# Reading a minibinder interface on a Fido domain protein

The binder covers a mostly helical surface of a Fido domain-containing protein from Rubrimonas cliftonensis. Nonpolar side chains lie beside a cluster of arginines there, with a short loop nearby.

Target sequence: MLDGYALLDDMLASGVDLFALGASHRLIELNHRVLCGTDPARRADFKRHLALTERRFYEDRAAGADAFFDWVSRADRAPPLVWATALYVRVVSAPQLFLEGNQRTATLMASFALVRAGRPPLVVTPEGAPALARISARCRAIPRARWTAPLEIALMERRLRRHLARTLDPVFLRSRHAA

Starting binder sequence: MSNETVTVEVNKRQLGRLIFYAGALNESPVYRTPEVVEAHARFKAAYNEHFGGEEDLEELLEEVQEEFDQ

Structure prediction before any mutation:
């Protein structure tokens, strides 16, 4: 997670849009950092798994990068909280964007969307973690090809938005600074 | 395209549920459509005309949201 935030900080500082088509290699690197960080020895141990995740991301046209960026092209990106929750649900619902680490990577992607718009990142507190885990589990159970998926997804986006509205409060920013 | 309409009988809770669902769709950056936006507006107008008005509707929608969030 820390290595993922470092990548996001670099992109925010340089003004790079993580959701632009040319940023696909940054998306897969974000996922790789979630899986095994940046330590070369750890990455060597995970070499085969990282290669499989990259192949799935680029070659599975229904689940991977092509489908994701097509979805991005159809999305209205405002307001930021609406966009961030739609991103999260899109990454986690079926078929998931990545082979593995979808919940953690979706958290980072949603956080990028929020922070880029001047909003607090998605913070997973011990108090909030069970509710987010339940939301993630329900999202995983929604196949986007199902005829009812638009409603199921919209309802999960709303539920996640309500959760974030309670957890993105400036109080969390004051608590972080006070610590 | 046909401009035909139909009239259906709904009770307060049925209409509240439809407003809840249509409202959720209208919030989605990908799934919002003009047809559902219009239907949602018509459902709210009917609710406000025939039942307890906007404050009553807000209470019902929050109850439905809490049930969904379980």

Binder helix 1 lies across the target's Pro150, Leu151, Ala154 and Leu155. The following loop reaches target Asp76, and helix 3 faces target Arg158, Arg159 and Arg162. Throughout, residues numbered up to 70 are the binder's, and higher numbers are the target's.

All structures and shifts in binding come from computation, with no measurement to confirm them. Each design is compared with the reference, the best design so far, initially the starting binder.

## Helix 1, the loop and the tip of helix 3

What does Glu27Asp + Pro29Ala do where helix 1 meets the loop?

Prediction: Binding is about unchanged, and the reference stays. Asp27 keeps the salt bridges to Arg158 and Arg161. Ala29 loses proline's packing against Asp76, Val82 and Ala86 but retains the backbone hydrogen bond with Asp76, suggesting that these polar links matter more than the ring.

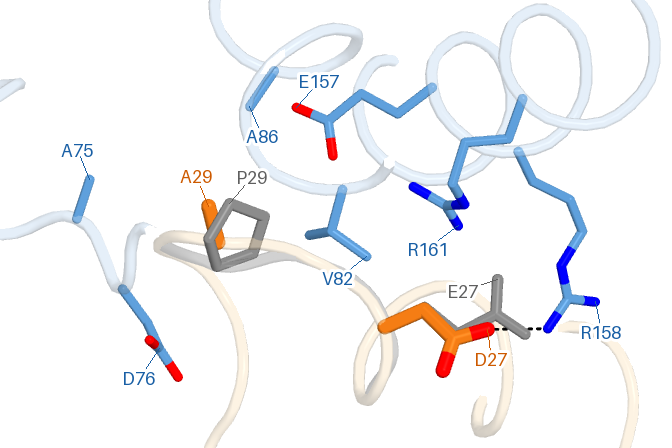
Glu27Asp + Pro29Ala near Asp76, Val82, Arg158 and Arg161, with old side chains gray, new ones orange and target residues blue. Throughout, dashed lines are the polar contacts of just the one model drawn; the text goes by what most predictions agree on, which may be fewer bonds.

How does Glu27Asn + Pro29Gln fare at the same positions?

Prediction: It is predicted to bind worse. Neutral Asn27 forfeits the salt bridges. Gln29 finds new hydrogen bonds along the target loop, but the backbone pairing with Asp76 disappears, as does Ser28's bond to Glu157. The gains apparently fail to compensate.

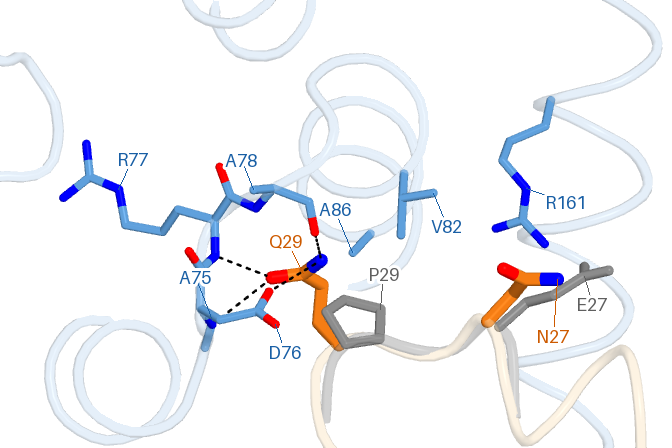
Glu27Asn + Pro29Gln beside target Asp76, Arg77, Ala78 and Arg161.

What follows from Ala24Gln + Pro29Phe, in helix 1 and the loop?

Prediction: Modelled binding is greatly reduced, and no reliable complex emerges. In the reference, Ala24 rests against Ala154 and Leu155, and Pro29 against Val82 and Ala86. Larger side chains may crowd either site.

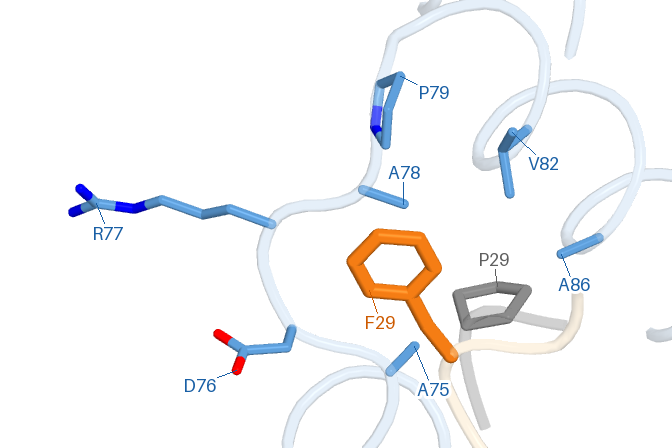
Pro29Phe among target Asp76, Pro79, Val82 and Ala86.

Where does Leu25Phe + Phe68Leu, spanning helices 1 and 3, place the design?

Prediction: It comes out behind. Phe25 touches Pro150 and Leu151 as leucine did. Leu68 keeps the backbone bond to Arg138 but loses the ring's packing against Arg138, Leu155, Met156 and Arg159, a plausible cost of the smaller side chain.

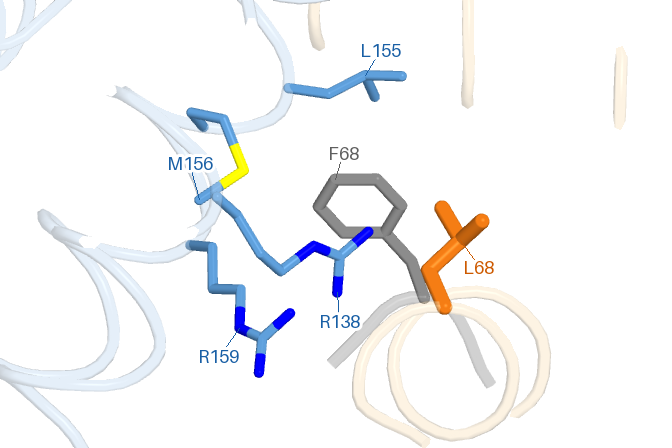
Phe68Leu with target Arg138, Leu155, Met156 and Arg159.

How does the binder respond to Ala24Leu + Ser28Ala?

Prediction: Computed binding is reduced. Leu24 adds contact with Arg158, but the backbone bonds from Phe20 and Gly23 to that arginine vanish. Ala28 touches Ala154 yet lacks the hydroxyl that bonded to Glu157. Extra nonpolar contact seems a poor exchange here.

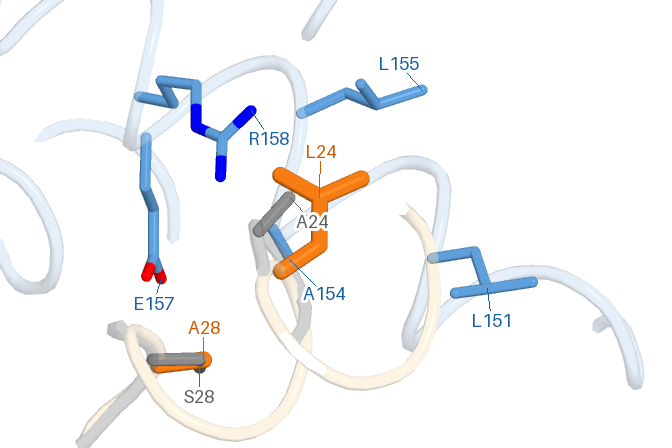
Ala24Leu + Ser28Ala facing target Ala154, Leu155, Glu157 and Arg158.

What happens with Ala24Glu + Phe68Leu?

Prediction: The design falls far behind and cannot be placed with confidence. Glu24 would bring charge against nonpolar Ala154 and Leu155, possibly compounding the loss of aromatic packing seen earlier with Leu68.

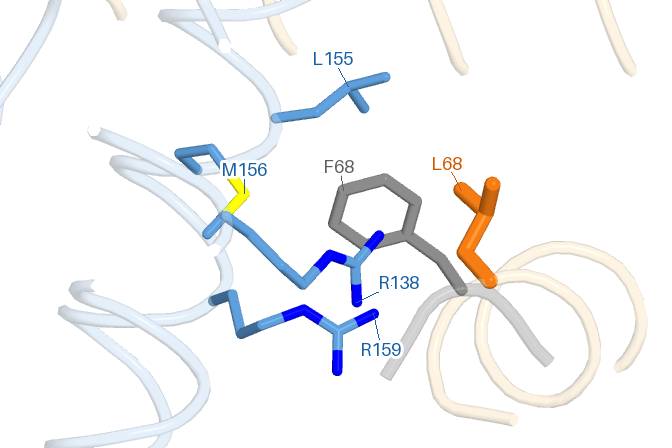
Phe68Leu beside target Arg138, Leu155, Met156 and Arg159.

## The nonpolar patch and its neighboring arginines

What is the effect of Tyr21Lys + Asp69Asn, in helices 1 and 3?

Prediction: Modelled binding is improved, and this becomes the reference. Lys21 keeps contact with Leu151 but gives up Leu155. Asn69 retains its packing and backbone bond with Arg159 while losing the salt bridges to Arg159 and Arg162. Although Glu27 gains packing against Arg161, the contacts do not readily explain the improvement.

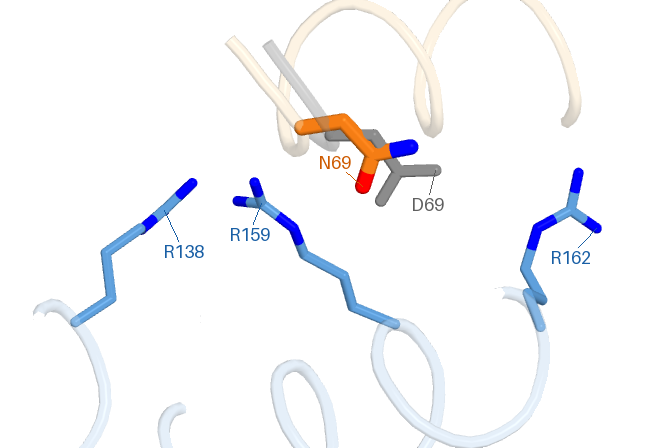
Asp69Asn near target Arg138, Arg159 and Arg162.

How does Leu25Gln + Gln65Glu compare, on the same helices?

Prediction: It is predicted to bind better, and both mutations carry forward. Glu65 adds salt bridges to Arg158 and Arg162, a charge match that may help. Gln25 stays against Pro150 and trades Leu151 for Ala154. The backbone bonds from Phe20 and Gly23 to Arg158 are lost, so they appear dispensable.

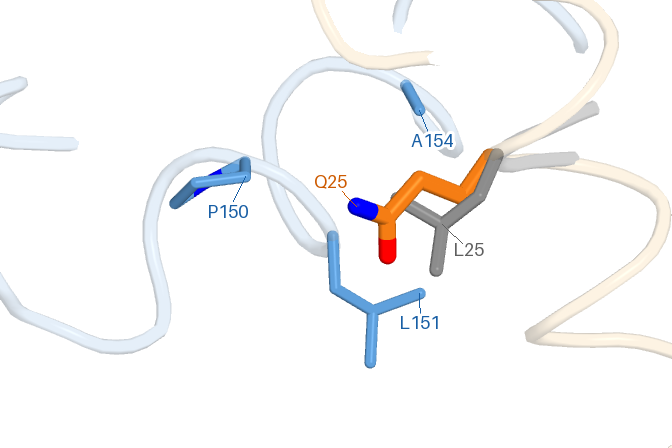
Leu25Gln against target Pro150, Leu151 and Ala154.

What comes of Arg32Ile + Glu65Arg, in the loop and helix 3?

Prediction: Expected binding is sharply reduced, with no dependable arrangement. Arg32 has no steady target contact in the reference, whereas Glu65 pairs with Arg158 and Arg162. Repulsion from the reversed charge is therefore the likelier cause, although it is not isolated.

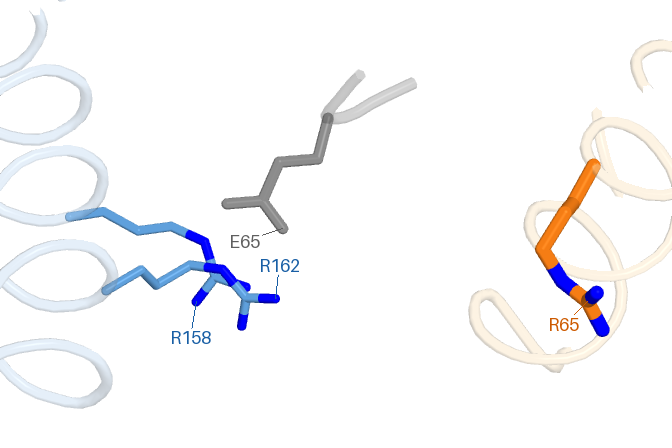
Glu65Arg laid onto the reference pose beside target Arg158 and Arg162.

How do the adjacent helix 1 mutations Phe20Tyr + Lys21Ile fare?

Prediction: They come out far behind. Tyr20 still lies against Leu155 and Arg158, Ile21 still touches Leu151, and backbone bonds to Arg158 return. However, Gln25 leaves Pro150 and Ala154, and Glu65 loses its salt bridge to Arg158. The damage may be indirect, through a shifted interface.

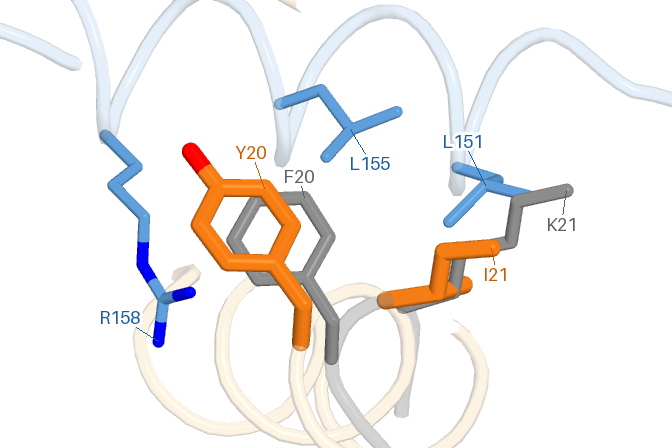
Phe20Tyr + Lys21Ile with target Leu151, Leu155 and Arg158.

What does Pro29His + Glu65Trp do?

Prediction: The design is predicted to bind far worse, and its position is uncertain. Histidine may fit poorly where proline meets Val82 and Ala86, while bulky, neutral tryptophan cannot replace the salt bridges to Arg158 and Arg162.

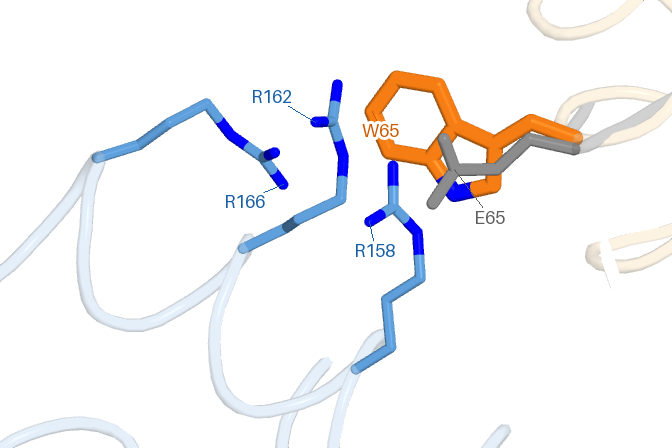
Glu65Trp overlaid on the reference pose near target Arg158, Arg162 and Arg166.

Where does Gln25Arg + Tyr31Phe, in helix 1 and the loop, land?

Prediction: It lands behind the reference. Arg25 only grazes Pro150 and Ala154, where glutamine sat closely. Phe31 preserves contact with Pro150 and Ile153. Looser packing at position 25 could explain the result, though the missing tyrosine hydroxyl may also count.

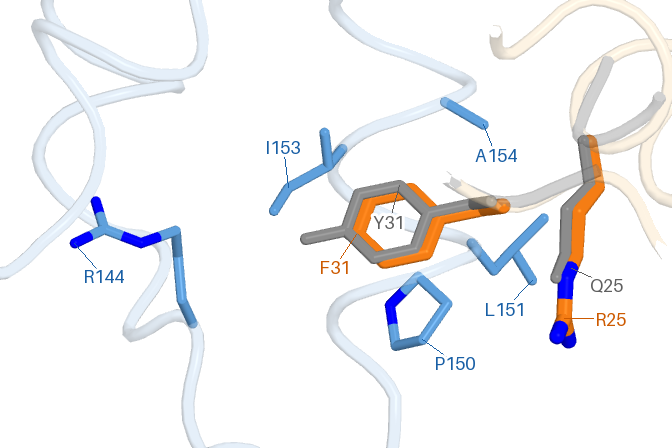
Gln25Arg + Tyr31Phe around target Pro150, Ile153 and Ala154.

## Around target Leu155 and Arg158

What results from Phe20Ala + Glu65Gln?

Prediction: Computed binding is improved, making this the reference. Ala20 gives up the ring's contacts with Leu155 and Arg158. Gln65 exchanges salt bridges for hydrogen bonds to Arg158 and the Leu155 backbone. Meanwhile, Glu58 gains a salt bridge to Arg158, and Leu61 settles against it. Removing the ring may let helix 3 engage this arginine more fully, but neither mutation is tested alone.

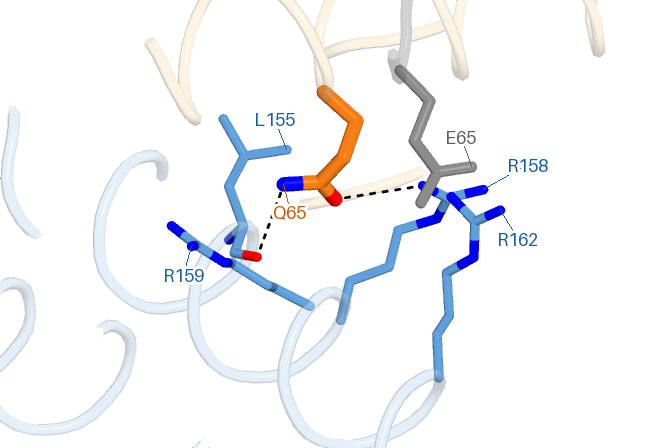
Glu65Gln among target Leu155, Arg158, Arg159 and Arg162.

How does Ala24Glu + Gln25Asn in helix 1 perform?

Prediction: It trails by a wide margin, without a trustworthy bound structure. Ala24 only brushes Leu151, Ala154 and Leu155, but those nonpolar surroundings probably disfavor a carboxylate. The shorter Asn25 may also fail to reach Pro150.

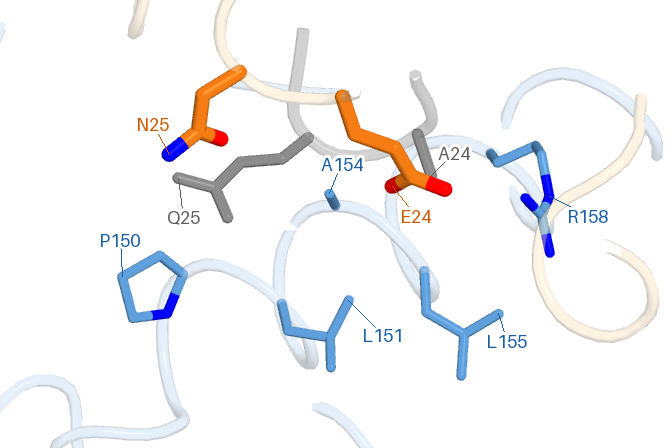
Ala24Glu + Gln25Asn near target Pro150, Leu151, Ala154 and Leu155.

What about Leu61Ile + Glu62Lys in helix 3?

Prediction: Modelled binding is greatly reduced, and the placement is unresolved. Lysine puts positive charge where Glu62 pairs with Arg158 and Arg162, probably repelling them. Isoleucine branches closer to the backbone than leucine and may also disturb packing against Arg158.

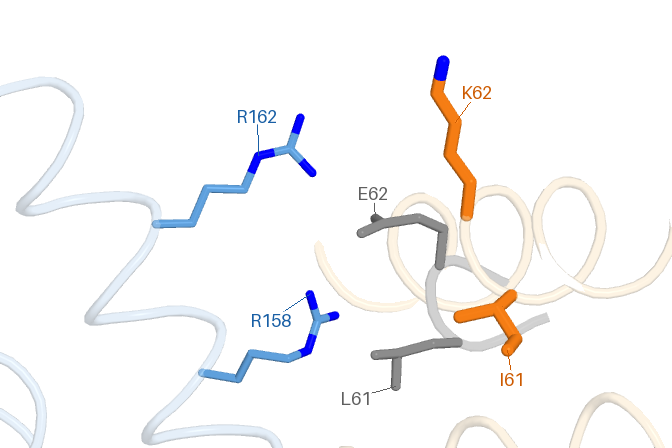
Leu61Ile + Glu62Lys facing target Arg158 and Arg162.

What changes with Pro29Met + Glu58Asp, in the loop and helix 3?

Prediction: This design is predicted to bind much worse, with no convincing complex. Flexible methionine replaces a compact ring seated against Ala75, Asp76, Val82 and Ala86. Asp58 keeps its charge but may be too short to reach Arg158. Either could be responsible.

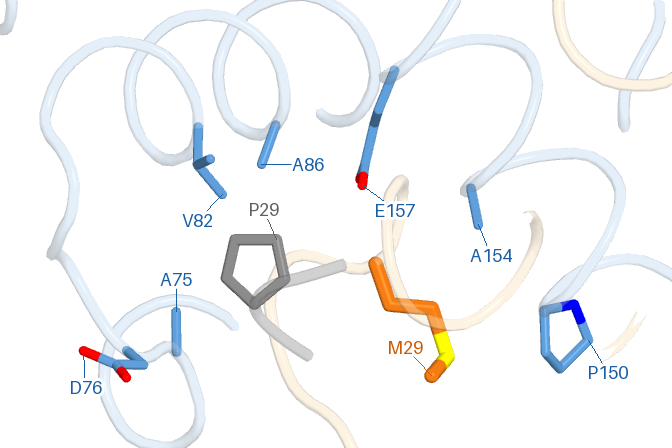
Pro29Met placed on the reference pose near target Ala75, Asp76, Val82 and Ala86.

How does Glu58Ile + Leu61Val compare with the reference?

Prediction: It comes out far behind, and no bound position is well supported. Ile58 cannot form the salt bridge to Arg158, and Val61 has less reach toward it. Both residues also favor helices less than those they replace, which may add to the cost.

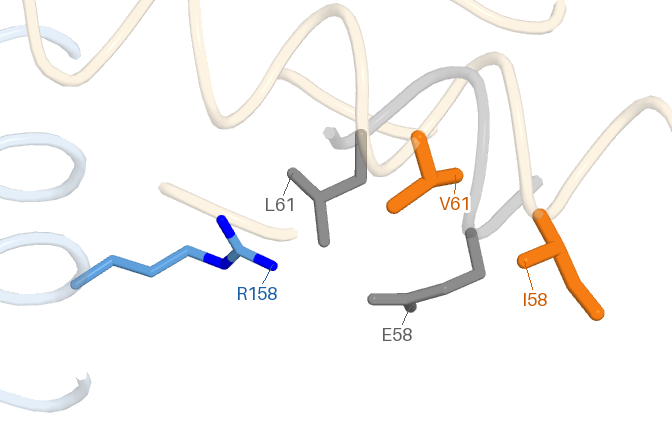
Glu58Ile + Leu61Val superimposed on the reference pose beside target Arg158.

What is the outcome of Tyr31His + Gln65His?

Prediction: Expected binding is strongly reduced, leaving the geometry in doubt. His31 offers Pro150 and Ile153 a smaller, more polar ring. His65 may be unable to reproduce glutamine's hydrogen bonds to Arg158 and the Leu155 backbone.

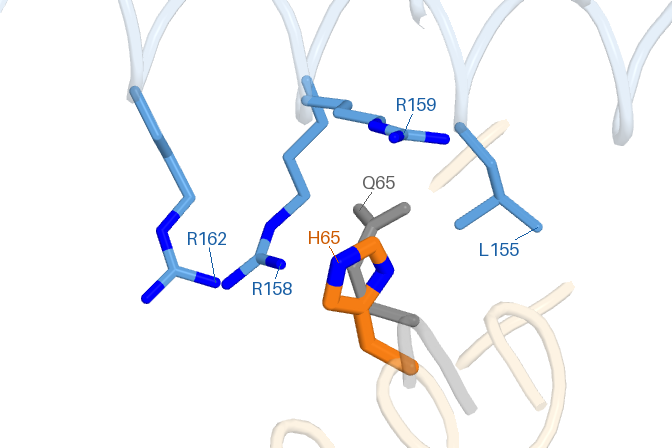
Gln65His laid onto the reference pose with target Leu155, Arg158, Arg159 and Arg162.

## The whole interface

The best design carries Phe20Ala + Tyr21Lys + Leu25Gln + Asp69Asn, with position 65 back at its original glutamine. It is predicted to bind far better than the start, and its interface is modelled with confidence.

Final binder sequence: MSNETVTVEVNKRQLGRLIAKAGAQNESPVYRTPEVVEAHARFKAAYNEHFGGEEDLEELLEEVQEEFNQ

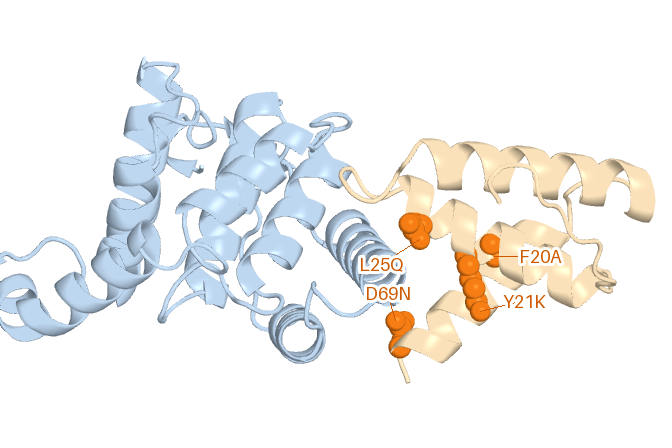
The final complex, with the target pale blue, the binder pale orange and side chains that differ from the start as orange spheres.

The predictions favor a binder that meets the target's arginines with acidic side chains at positions 27, 58 and 62, supported by Leu61 and by glutamine or glutamate at 65. In the loop, they favor a compact residue at 29 that keeps the backbone bond with Asp76, a hydroxyl at 28 for Glu157, and Val30 and Tyr31 for packing. Helix 1 does best with alanines at 20 and 24, Lys21 against Leu151 and Gln25 against Pro150, while aromatic Phe68 covers Leu155 and Met156 from helix 3.

Because the mutations come in pairs, preferences at single positions remain inferences. With that limit, the predictions disfavor positive charge at 62 or 65, rings at 65, larger or charged residues at 24, bulky replacements at 29, and shorter side chains at 58, 61 or 68.